The target is a RelE/ParE family toxin from a type II toxin-antitoxin system: MSPKRGDRVTVPPPDDEWDVRFGTSEAVRGWEELCRLALSNTRRCLEALRSEPRSRSNHERQHRLRGDLATHQHNGRNLEQWEYEVTSGGRVRYVINDDDRTIWIVYASPRHPKDTDR

The starting antibody Fv is: VH: EVQLVQSGAEVKKPGASVKVSCKASGYSFTDSIFHWVRQAPGQGLEWIGGIMLFLLSTKYRQKFQGRVTMTADTSTSTVYMELSSLRSEDTAVYYCARTRFISVGEEDRTMIDVWGQGTLVTVSS VL: DVQVTQSPSSLSASVGDRVTITCRSSQSLLQRNGRNALSWYLHKPGKAPQLLIYEASNRASGVPDRFSGSGSGTDFTLTISSLQPEDFATYYCMQNYDPIYTFGQGTKVEIK

Co-folded model of the target and the binder:
Amino acid sequence: MSPKRGDRVTVPPPDDEWDVRFGTSEAVRGWEELCRLALSNTRRCLEALRSEPRSRSNHERQHRLRGDLATHQHNGRNLEQWEYEVTSGGRVRYVINDDDRTIWIVYASPRHPKDTDR
Amino acid sequence: EVQLVQSGAEVKKPGASVKVSCKASGYSFTDSIFHWVRQAPGQGLEWIGGIMLFLLSTKYRQKFQGRVTMTADTSTSTVYMELSSLRSEDTAVYYCARTRFISVGEEDRTMIDVWGQGTLVTVSS
Amino acid sequence: DVQVTQSPSSLSASVGDRVTITCRSSQSLLQRNGRNALSWYLHKPGKAPQLLIYEASNRASGVPDRFSGSGSGTDFTLTISSLQPEDFATYYCMQNYDPIYTFGQGTKVEIK
Repeated sequence: MSPKRGDRVTVPPPDDEWDVRFGTSEAVRGWEELCRLALSNTRRCLEALRSEPRSRSNHERQHRLRGDLATHQHNGRNLEQWEYEVTSGGRVRYVINDDDRTIWIVYASPRHPKDTDR
Repeated sequence: EVQLVQSGAEVKKPGASVKVSCKASGYSFTDSIFHWVRQAPGQGLEWIGGIMLFLLSTKYRQKFQGRVTMTADTSTSTVYMELSSLRSEDTAVYYCARTRFISVGEEDRTMIDVWGQGTLVTVSS
Repeated sequence: DVQVTQSPSSLSASVGDRVTITCRSSQSLLQRNGRNALSWYLHKPGKAPQLLIYEASNRASGVPDRFSGSGSGTDFTLTISSLQPEDFATYYCMQNYDPIYTFGQGTKVEIK
């Protein structure tokens, strides 16, 4: 069985961790590709999202996006958007829903997204 | 060191199913991608499909779609391939294999480098 | 699916010969970071396949220097600079650019 949009990325979270889910079909495909190409780094990304989605201590890999990318619409809501640098070219973008403590992965790719050049 | 040990040879009739096991020993079962590859007599290597345990994701070559199922049991560190509706042309040696990740700087490199010993499946009337 | 095609299908050679095998892909295997998703394997009857070359040109651990890989994009070459008795085998290229992996049809290297 392969993962689909809306699915949880990993096992159900314990109380002190975030629920991480796929927000788009594009994110599912990109995450699968990252897992095939860079499993160790992708696992570290998942661990970071589960525990510290707003980390301020992981500046080299994890940051809130700015400008037009600062929010992303998910299910009719504009949520704050962050980016995790999985590899030199690989990126994961996610939005944070504090209401249900859920992280939605909305973009994943082993290739640098062309719309983040700022 | 990682080793892949497969189940023994099988003889089946057309229309039956076969389930081949591949037990992994050593490091990182759940951080692995496992593949199944076969070689029919007089033929080349043919990739059947793979299972990524980290994400519980399966991919199958189209010709096997609908006849093959790949599963895993983490408690026994074992992956399985089940092939149904067997035909004589499914007679082959079936190999399991694992993708290895090698860190180079901030990148991982991937290759299929660890193989099981192979399992002969014979389909005969 | 991405297809890869080897040439020749078989060849006869003597110990000490230089052997060249080619692999052509139906689409580019060059990834954005300059790495090619192509590997070379050696396979002998009764044994599991053995990885020789990954990412077009990198020798796997323990593989002798006489094996080298080259090429990029759609055209790739495996070279054995001086064939040894243990090198008589069937050789396969494989692409891992697509989620559905594909082997070439194989090249059998036989003793002359």

The site centres on a largely helical stretch of the target, Trp31 to Arg44, flanked by its N-terminus and loops around Thr87 and Arg111. Heavy-chain loops make most of the contacts. Numbering runs sequentially along each chain. Every structure and binding effect here is computed, not measured.

Problem: Heavy-chain Asp31, in CDR-H1, forms a salt bridge with target Arg43. If we mutate Asp31 to Lys, does the antibody hold on more firmly?

Solution: No, less firmly, by prediction. No reliable binding arrangement emerges, plausibly because a positive charge now faces another. We keep Asp31.

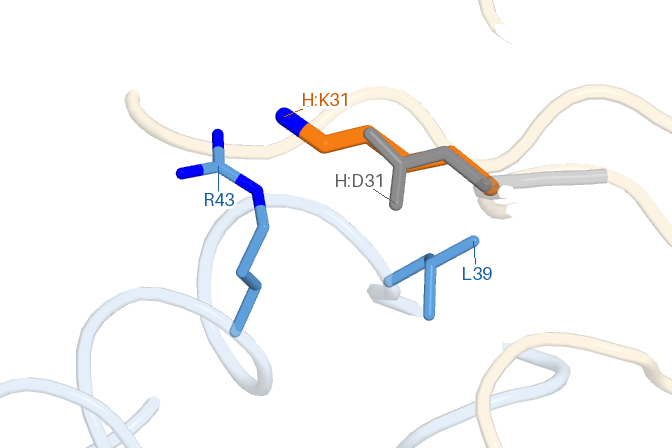
Heavy-chain Asp31 (gray) to Lys (orange) is overlaid on the earlier pose, with target Leu39 and Arg43 in blue. The close-ups each come from a single predicted structure, whose polar contacts are dashed; the text goes by what most predictions agree on, which may be fewer bonds.

Problem: Heavy-chain Ser103, in CDR-H3, makes no consistent target contact. Is Ser103 to Glu worth synthesizing for tighter binding?

Solution: Likely yes, as predicted binding improves. The longer, acidic side chain rests against target Ser40 and forms a salt bridge with Arg44, probably explaining the gain. Heavy-chain Glu106 and Asp108 also add hydrogen bonds. This candidate becomes the working design.

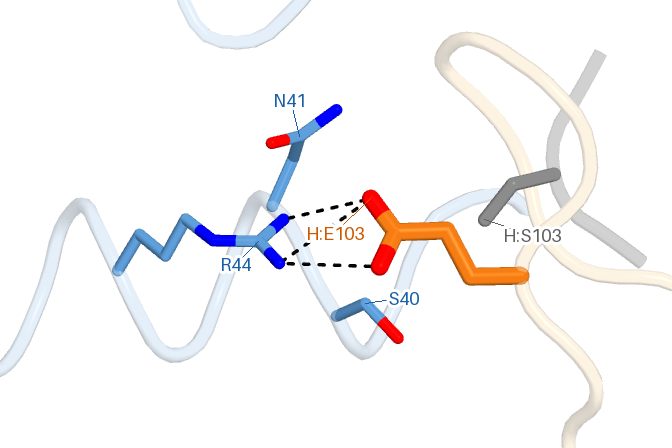
Heavy-chain Ser103 to Glu appears with target Ser40, Asn41 and Arg44.

Problem: Heavy-chain Phe101, in CDR-H3, lies against target Arg36 and Leu39. Is Phe101 to Lys favourable or unfavourable?

Solution: Strongly unfavourable in the model, which cannot place the antibody with confidence. A flexible, charged chain presumably substitutes poorly for a broad nonpolar ring. Phe101 stays.

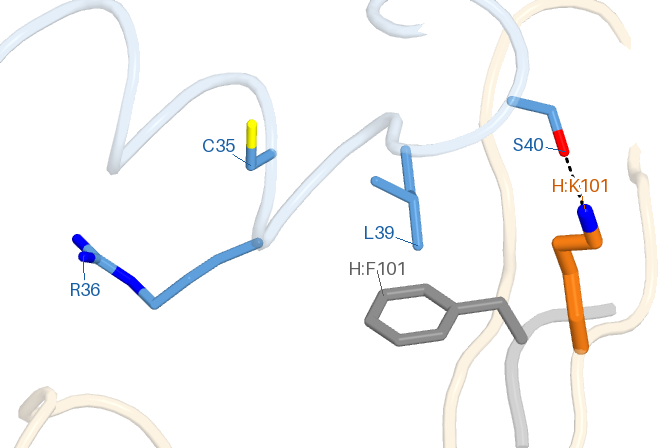
Heavy-chain Phe101 to Lys appears with target Arg36 and Leu39.

Problem: Heavy-chain Ser57, in CDR-H2, touches target Pro3. Would Ser57 to Thr be a gain or a loss?

Solution: A predicted loss. Threonine still touches Pro3, but heavy-chain Leu55 trades target Pro3 and Phe22 for Cys35, while heavy-chain Leu56 meets target Val11. The added methyl may disturb the loop's fit, so we retain serine.

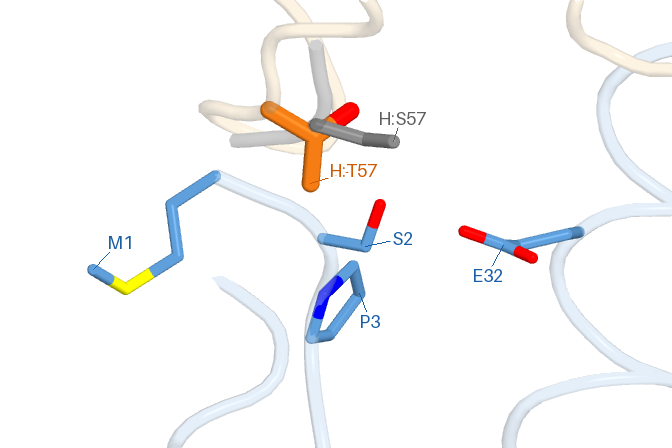
Heavy-chain Ser57 to Thr is shown near target Pro3 and Glu32.

Problem: Heavy-chain Phe54, in CDR-H2, contacts target Cys35, Leu39, Thr42, Arg43 and Leu46, and heavy-chain Glu103 pairs with target Arg44. With both Phe54 to Val and Glu103 to Trp, is binding increased, decreased or unchanged?

Solution: Predicted binding is greatly decreased, with no dependable pose, and the pair is dropped. Losing the salt bridge may contribute, but this candidate cannot separate the two mutations.

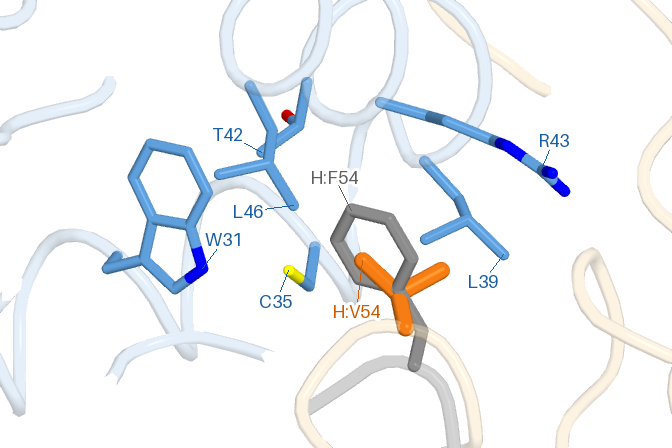
Heavy-chain Phe54 to Val is shown with target Cys35, Leu39, Arg43 and Leu46.

Problem: Heavy-chain Phe101 spans target Arg36 and Leu39. Does Phe101 to Leu lose affinity?

Solution: Yes, computed affinity falls steeply. Leucine reaches only Leu39, and heavy-chain Leu55 exchanges target Pro3, Phe22 and Glu32 for Cys35. Hydrophobicity alone seems insufficient without the ring's breadth, and phenylalanine remains.

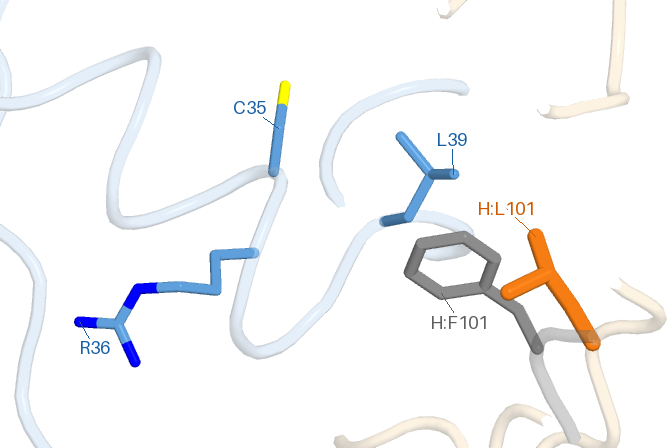
Heavy-chain Phe101 to Leu appears with target Cys35, Arg36 and Leu39.

Problem: Heavy-chain Glu107, in CDR-H3, rests on target Ala38. With Glu107 to Tyr, would the antibody grip more firmly?

Solution: Yes, a firmer grip is predicted. Tyrosine lies against target Leu37 and Thr87 and hydrogen-bonds to the latter, although heavy-chain Thr58 loses its bond to the target Met1 backbone. A ring with a polar tip appears to suit this mixed surface. Tyr107 joins the working design.

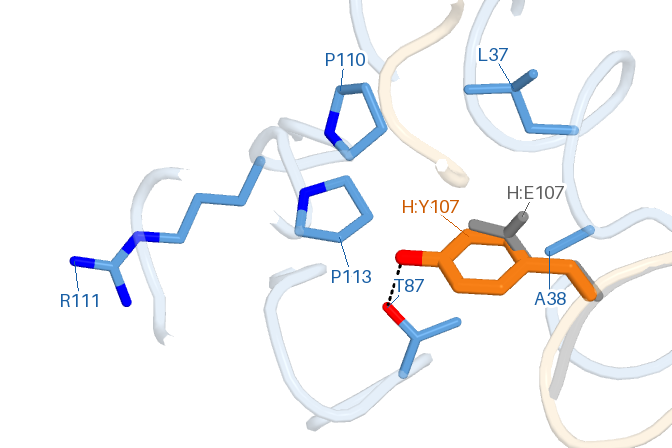
Heavy-chain Glu107 to Tyr is drawn with target Leu37, Ala38 and Thr87.

Problem: Heavy-chain Asp108, in CDR-H3, hydrogen-bonds to the target backbone at Leu37, Leu39 and Ser40, and to the Ser40 side chain. Is Asp108 to Pro worth making?

Solution: No, it is expected to bind far worse, and no convincing complex results. Proline has neither a carboxylate nor a backbone NH, so it probably dismantles this network. We keep Asp108.

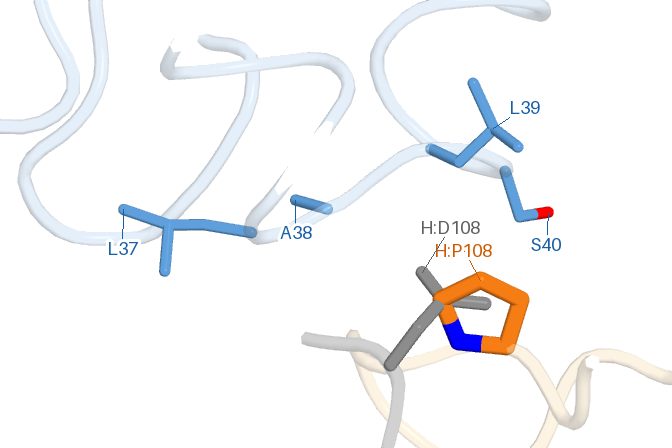
Heavy-chain Asp108 to Pro is drawn with target Leu37 through Ser40.

Problem: Heavy-chain Glu103 touches target Ser40 and pairs with Arg44. Is Glu103 to Thr favourable or unfavourable?

Solution: Unfavourable, by calculation. Threonine still touches Ser40, but the salt bridge disappears, as does a hydrogen bond from heavy-chain Asp108 to target Ser40. Heavy-chain Thr58 regains its bond to target Met1, apparently too little compensation for the missing charge. Glutamate stays.

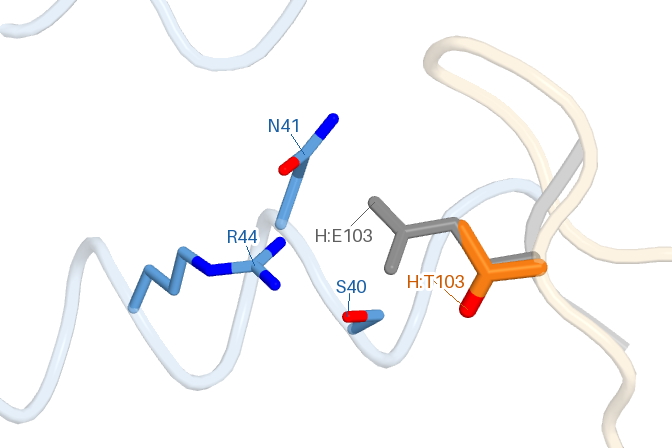
Heavy-chain Glu103 to Thr appears with target Ser40, Asn41 and Arg44.

Problem: Heavy-chain Glu106, in CDR-H3, touches target Thr87 and hydrogen-bonds to Ser88, while its backbone bonds to target Asn41. Would Glu106 to Thr be a gain or a loss?

Solution: A large predicted loss, leaving the antibody's placement uncertain. Threonine is probably too short to span the gap from helix to loop. We discard it.

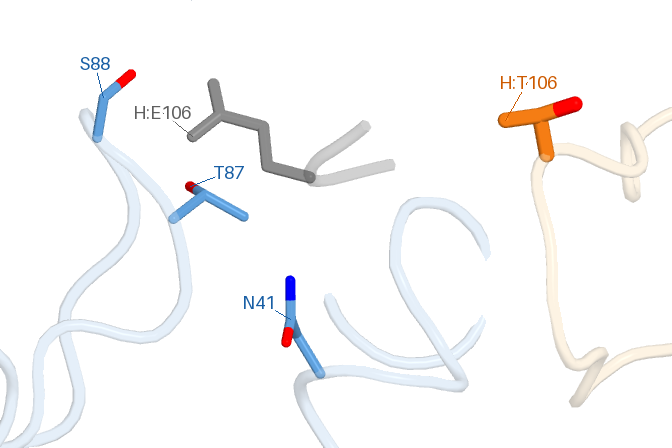
Heavy-chain Glu106 to Thr is overlaid on the earlier pose beside target Asn41, Thr87 and Ser88.

Problem: With heavy-chain Tyr107 now present, heavy-chain Phe101 still covers target Arg36 and Leu39. Does Phe101 to Leu leave binding increased, decreased or unchanged here?

Solution: Decreased again in the model, though less severely. Leucine misses target Arg36, and heavy-chain Met52 loses it too. New contacts from heavy-chain Leu56, Thr58 and Lys59 near the target's N-terminus apparently cannot make up for the ring, which we keep.

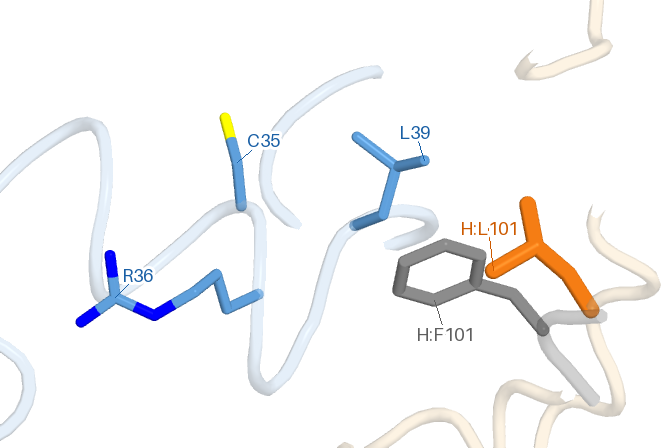
Heavy-chain Phe101 to Leu is shown beside target Cys35, Arg36 and Leu39.

Problem: Heavy-chain Leu55, in CDR-H2, nestles among target Pro3, Phe22, Trp31 and Glu32, while heavy-chain Glu106 links target Asn41 and Ser88. Does combining Leu55 to Ala with Glu106 to Ser cost affinity?

Solution: Yes, much predicted affinity is lost, and the pose is unresolved. Reduced hydrophobic packing, broken hydrogen bonds or both could be responsible. Neither mutation is kept.

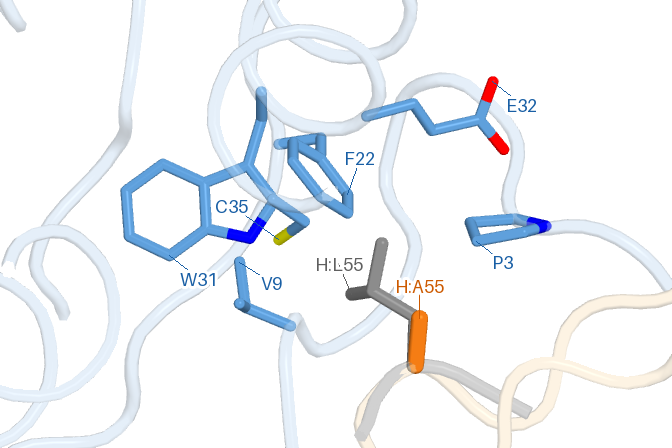
Heavy-chain Leu55 to Ala is overlaid on the earlier pose among target Pro3, Phe22, Trp31 and Glu32.

Problem: Heavy-chain Tyr107 contacts target Leu37 and hydrogen-bonds to Thr87. Would Tyr107 to Ile give a firmer hold?

Solution: No, the modelled hold is far weaker. Isoleucine only grazes target Leu37, Ala38, Asn41 and Thr87, suggesting that tyrosine's reach, flat face or hydroxyl matters. Tyr107 remains.

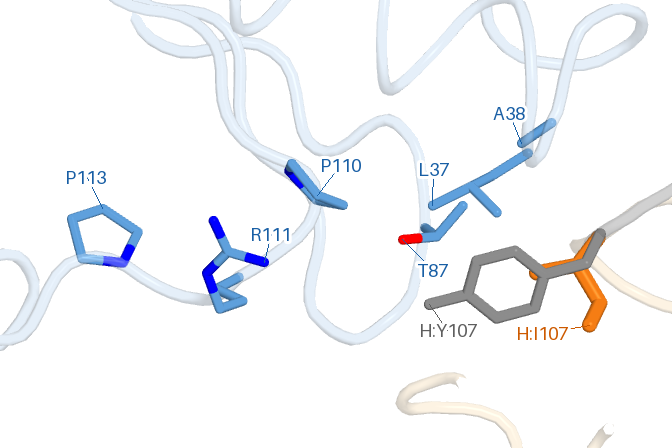
Heavy-chain Tyr107 to Ile appears with target Leu37, Ala38 and Thr87.

Problem: Heavy-chain Asp31 still pairs with target Arg43. Does Asp31 to Thr merit synthesis for tighter binding?

Solution: No, predicted binding is far worse. The antibody shifts and threonine meets target Glu32. Heavy-chain Met52, Leu55 and Ser57 lose contacts with target Arg36, Trp31 and Glu32, respectively. Since a neutral replacement also hurts, the salt bridge probably helps orient the antibody. Aspartate stays.

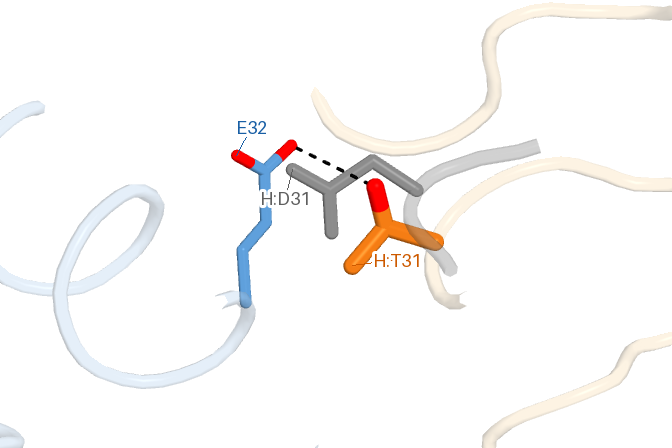
Heavy-chain Asp31 to Thr appears near target Glu32, with the earlier antibody overlaid on the new pose.

Problem: Heavy-chain Glu106 bonds to both the backbone and hydroxyl of target Ser88. Is Glu106 to His favourable or unfavourable?

Solution: Very unfavourable, by prediction, with no trustworthy pose. Histidine can form hydrogen bonds but, like threonine, presumably cannot imitate a carboxylate on a flexible arm. We retain Glu106.

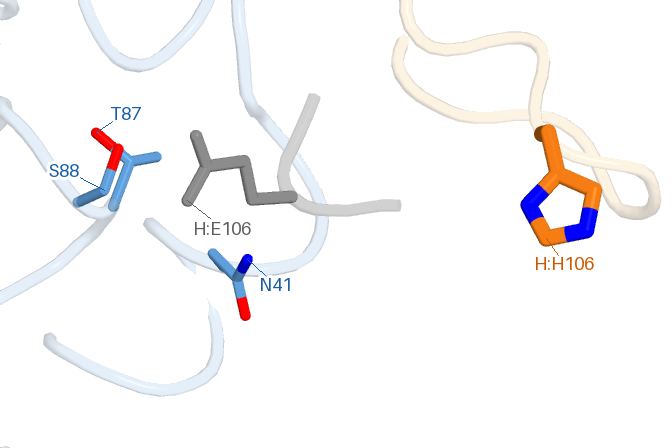
Heavy-chain Glu106 to His is overlaid on the earlier pose beside target Asn41, Thr87 and Ser88.

Problem: In CDR-H2, heavy-chain Met52 touches target Cys35 and Arg36, and heavy-chain Phe54 touches target Cys35, Leu39, Arg43 and Leu46. Would Met52 to Leu plus Phe54 to Val be a gain or a loss?

Solution: A predicted gain, and both enter the working design. Leucine sits against target Glu32 and Arg36, and valine against Cys35 and Leu39. The contacts do not explain the improvement, and neither mutation can take sole credit. Valine's acceptability here hints that heavy-chain Trp103 hurt the earlier pair, though the backgrounds differ.

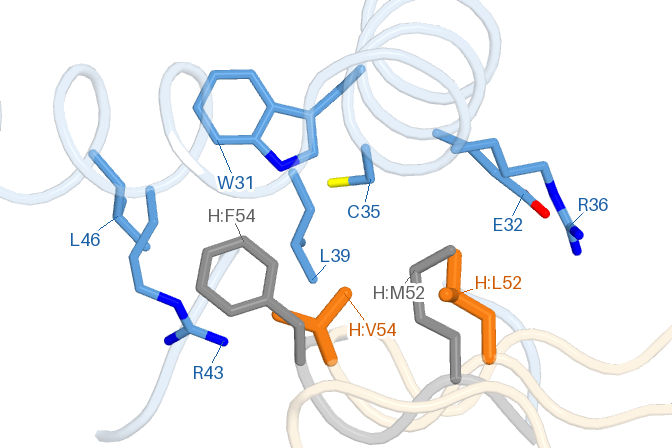
Heavy-chain Met52 to Leu and Phe54 to Val appear with target Glu32, Cys35, Arg36 and Leu39.

The best candidate carries heavy-chain Leu52, Val54, Glu103 and Tyr107. It has a confidently modelled interface and ranks far above the start in predicted binding: VH: EVQLVQSGAEVKKPGASVKVSCKASGYSFTDSIFHWVRQAPGQGLEWIGGILLVLLSTKYRQKFQGRVTMTADTSTSTVYMELSSLRSEDTAVYYCARTRFIEVGEYDRTMIDVWGQGTLVTVSS VL: DVQVTQSPSSLSASVGDRVTITCRSSQSLLQRNGRNALSWYLHKPGKAPQLLIYEASNRASGVPDRFSGSGSGTDFTLTISSLQPEDFATYYCMQNYDPIYTFGQGTKVEIK

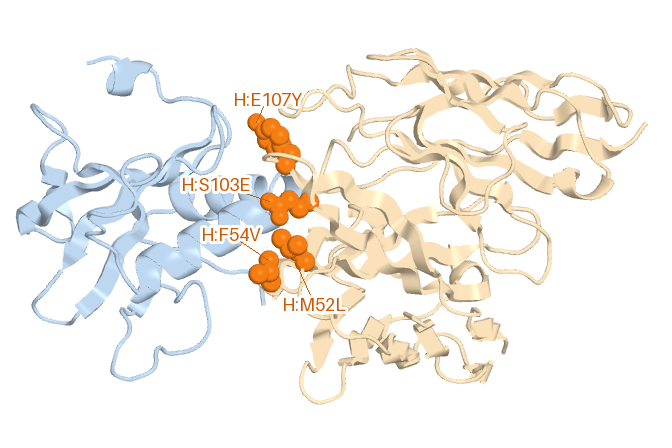
The whole complex shows the target in pale blue, the antibody in pale orange and the mutated side chains as orange spheres.

What, then, does this target want? The predictions favour acidic residues at its polar sites: heavy-chain Asp31 and Glu103 opposite target Arg43 and Arg44, heavy-chain Glu106 at target Ser88, and heavy-chain Asp108 along the target backbone around Ser40. They favour aromatic rings at heavy-chain 101, over target Arg36 and Leu39, and at heavy-chain 107, against target Leu37 and Thr87. In CDR-H2 they favour aliphatic Leu52 and Val54 together, with Leu55 retained and a small serine at 57. They argue against removing those acids, exchanging either ring for a nonaromatic chain, or putting proline where the backbone makes a hydrogen bond.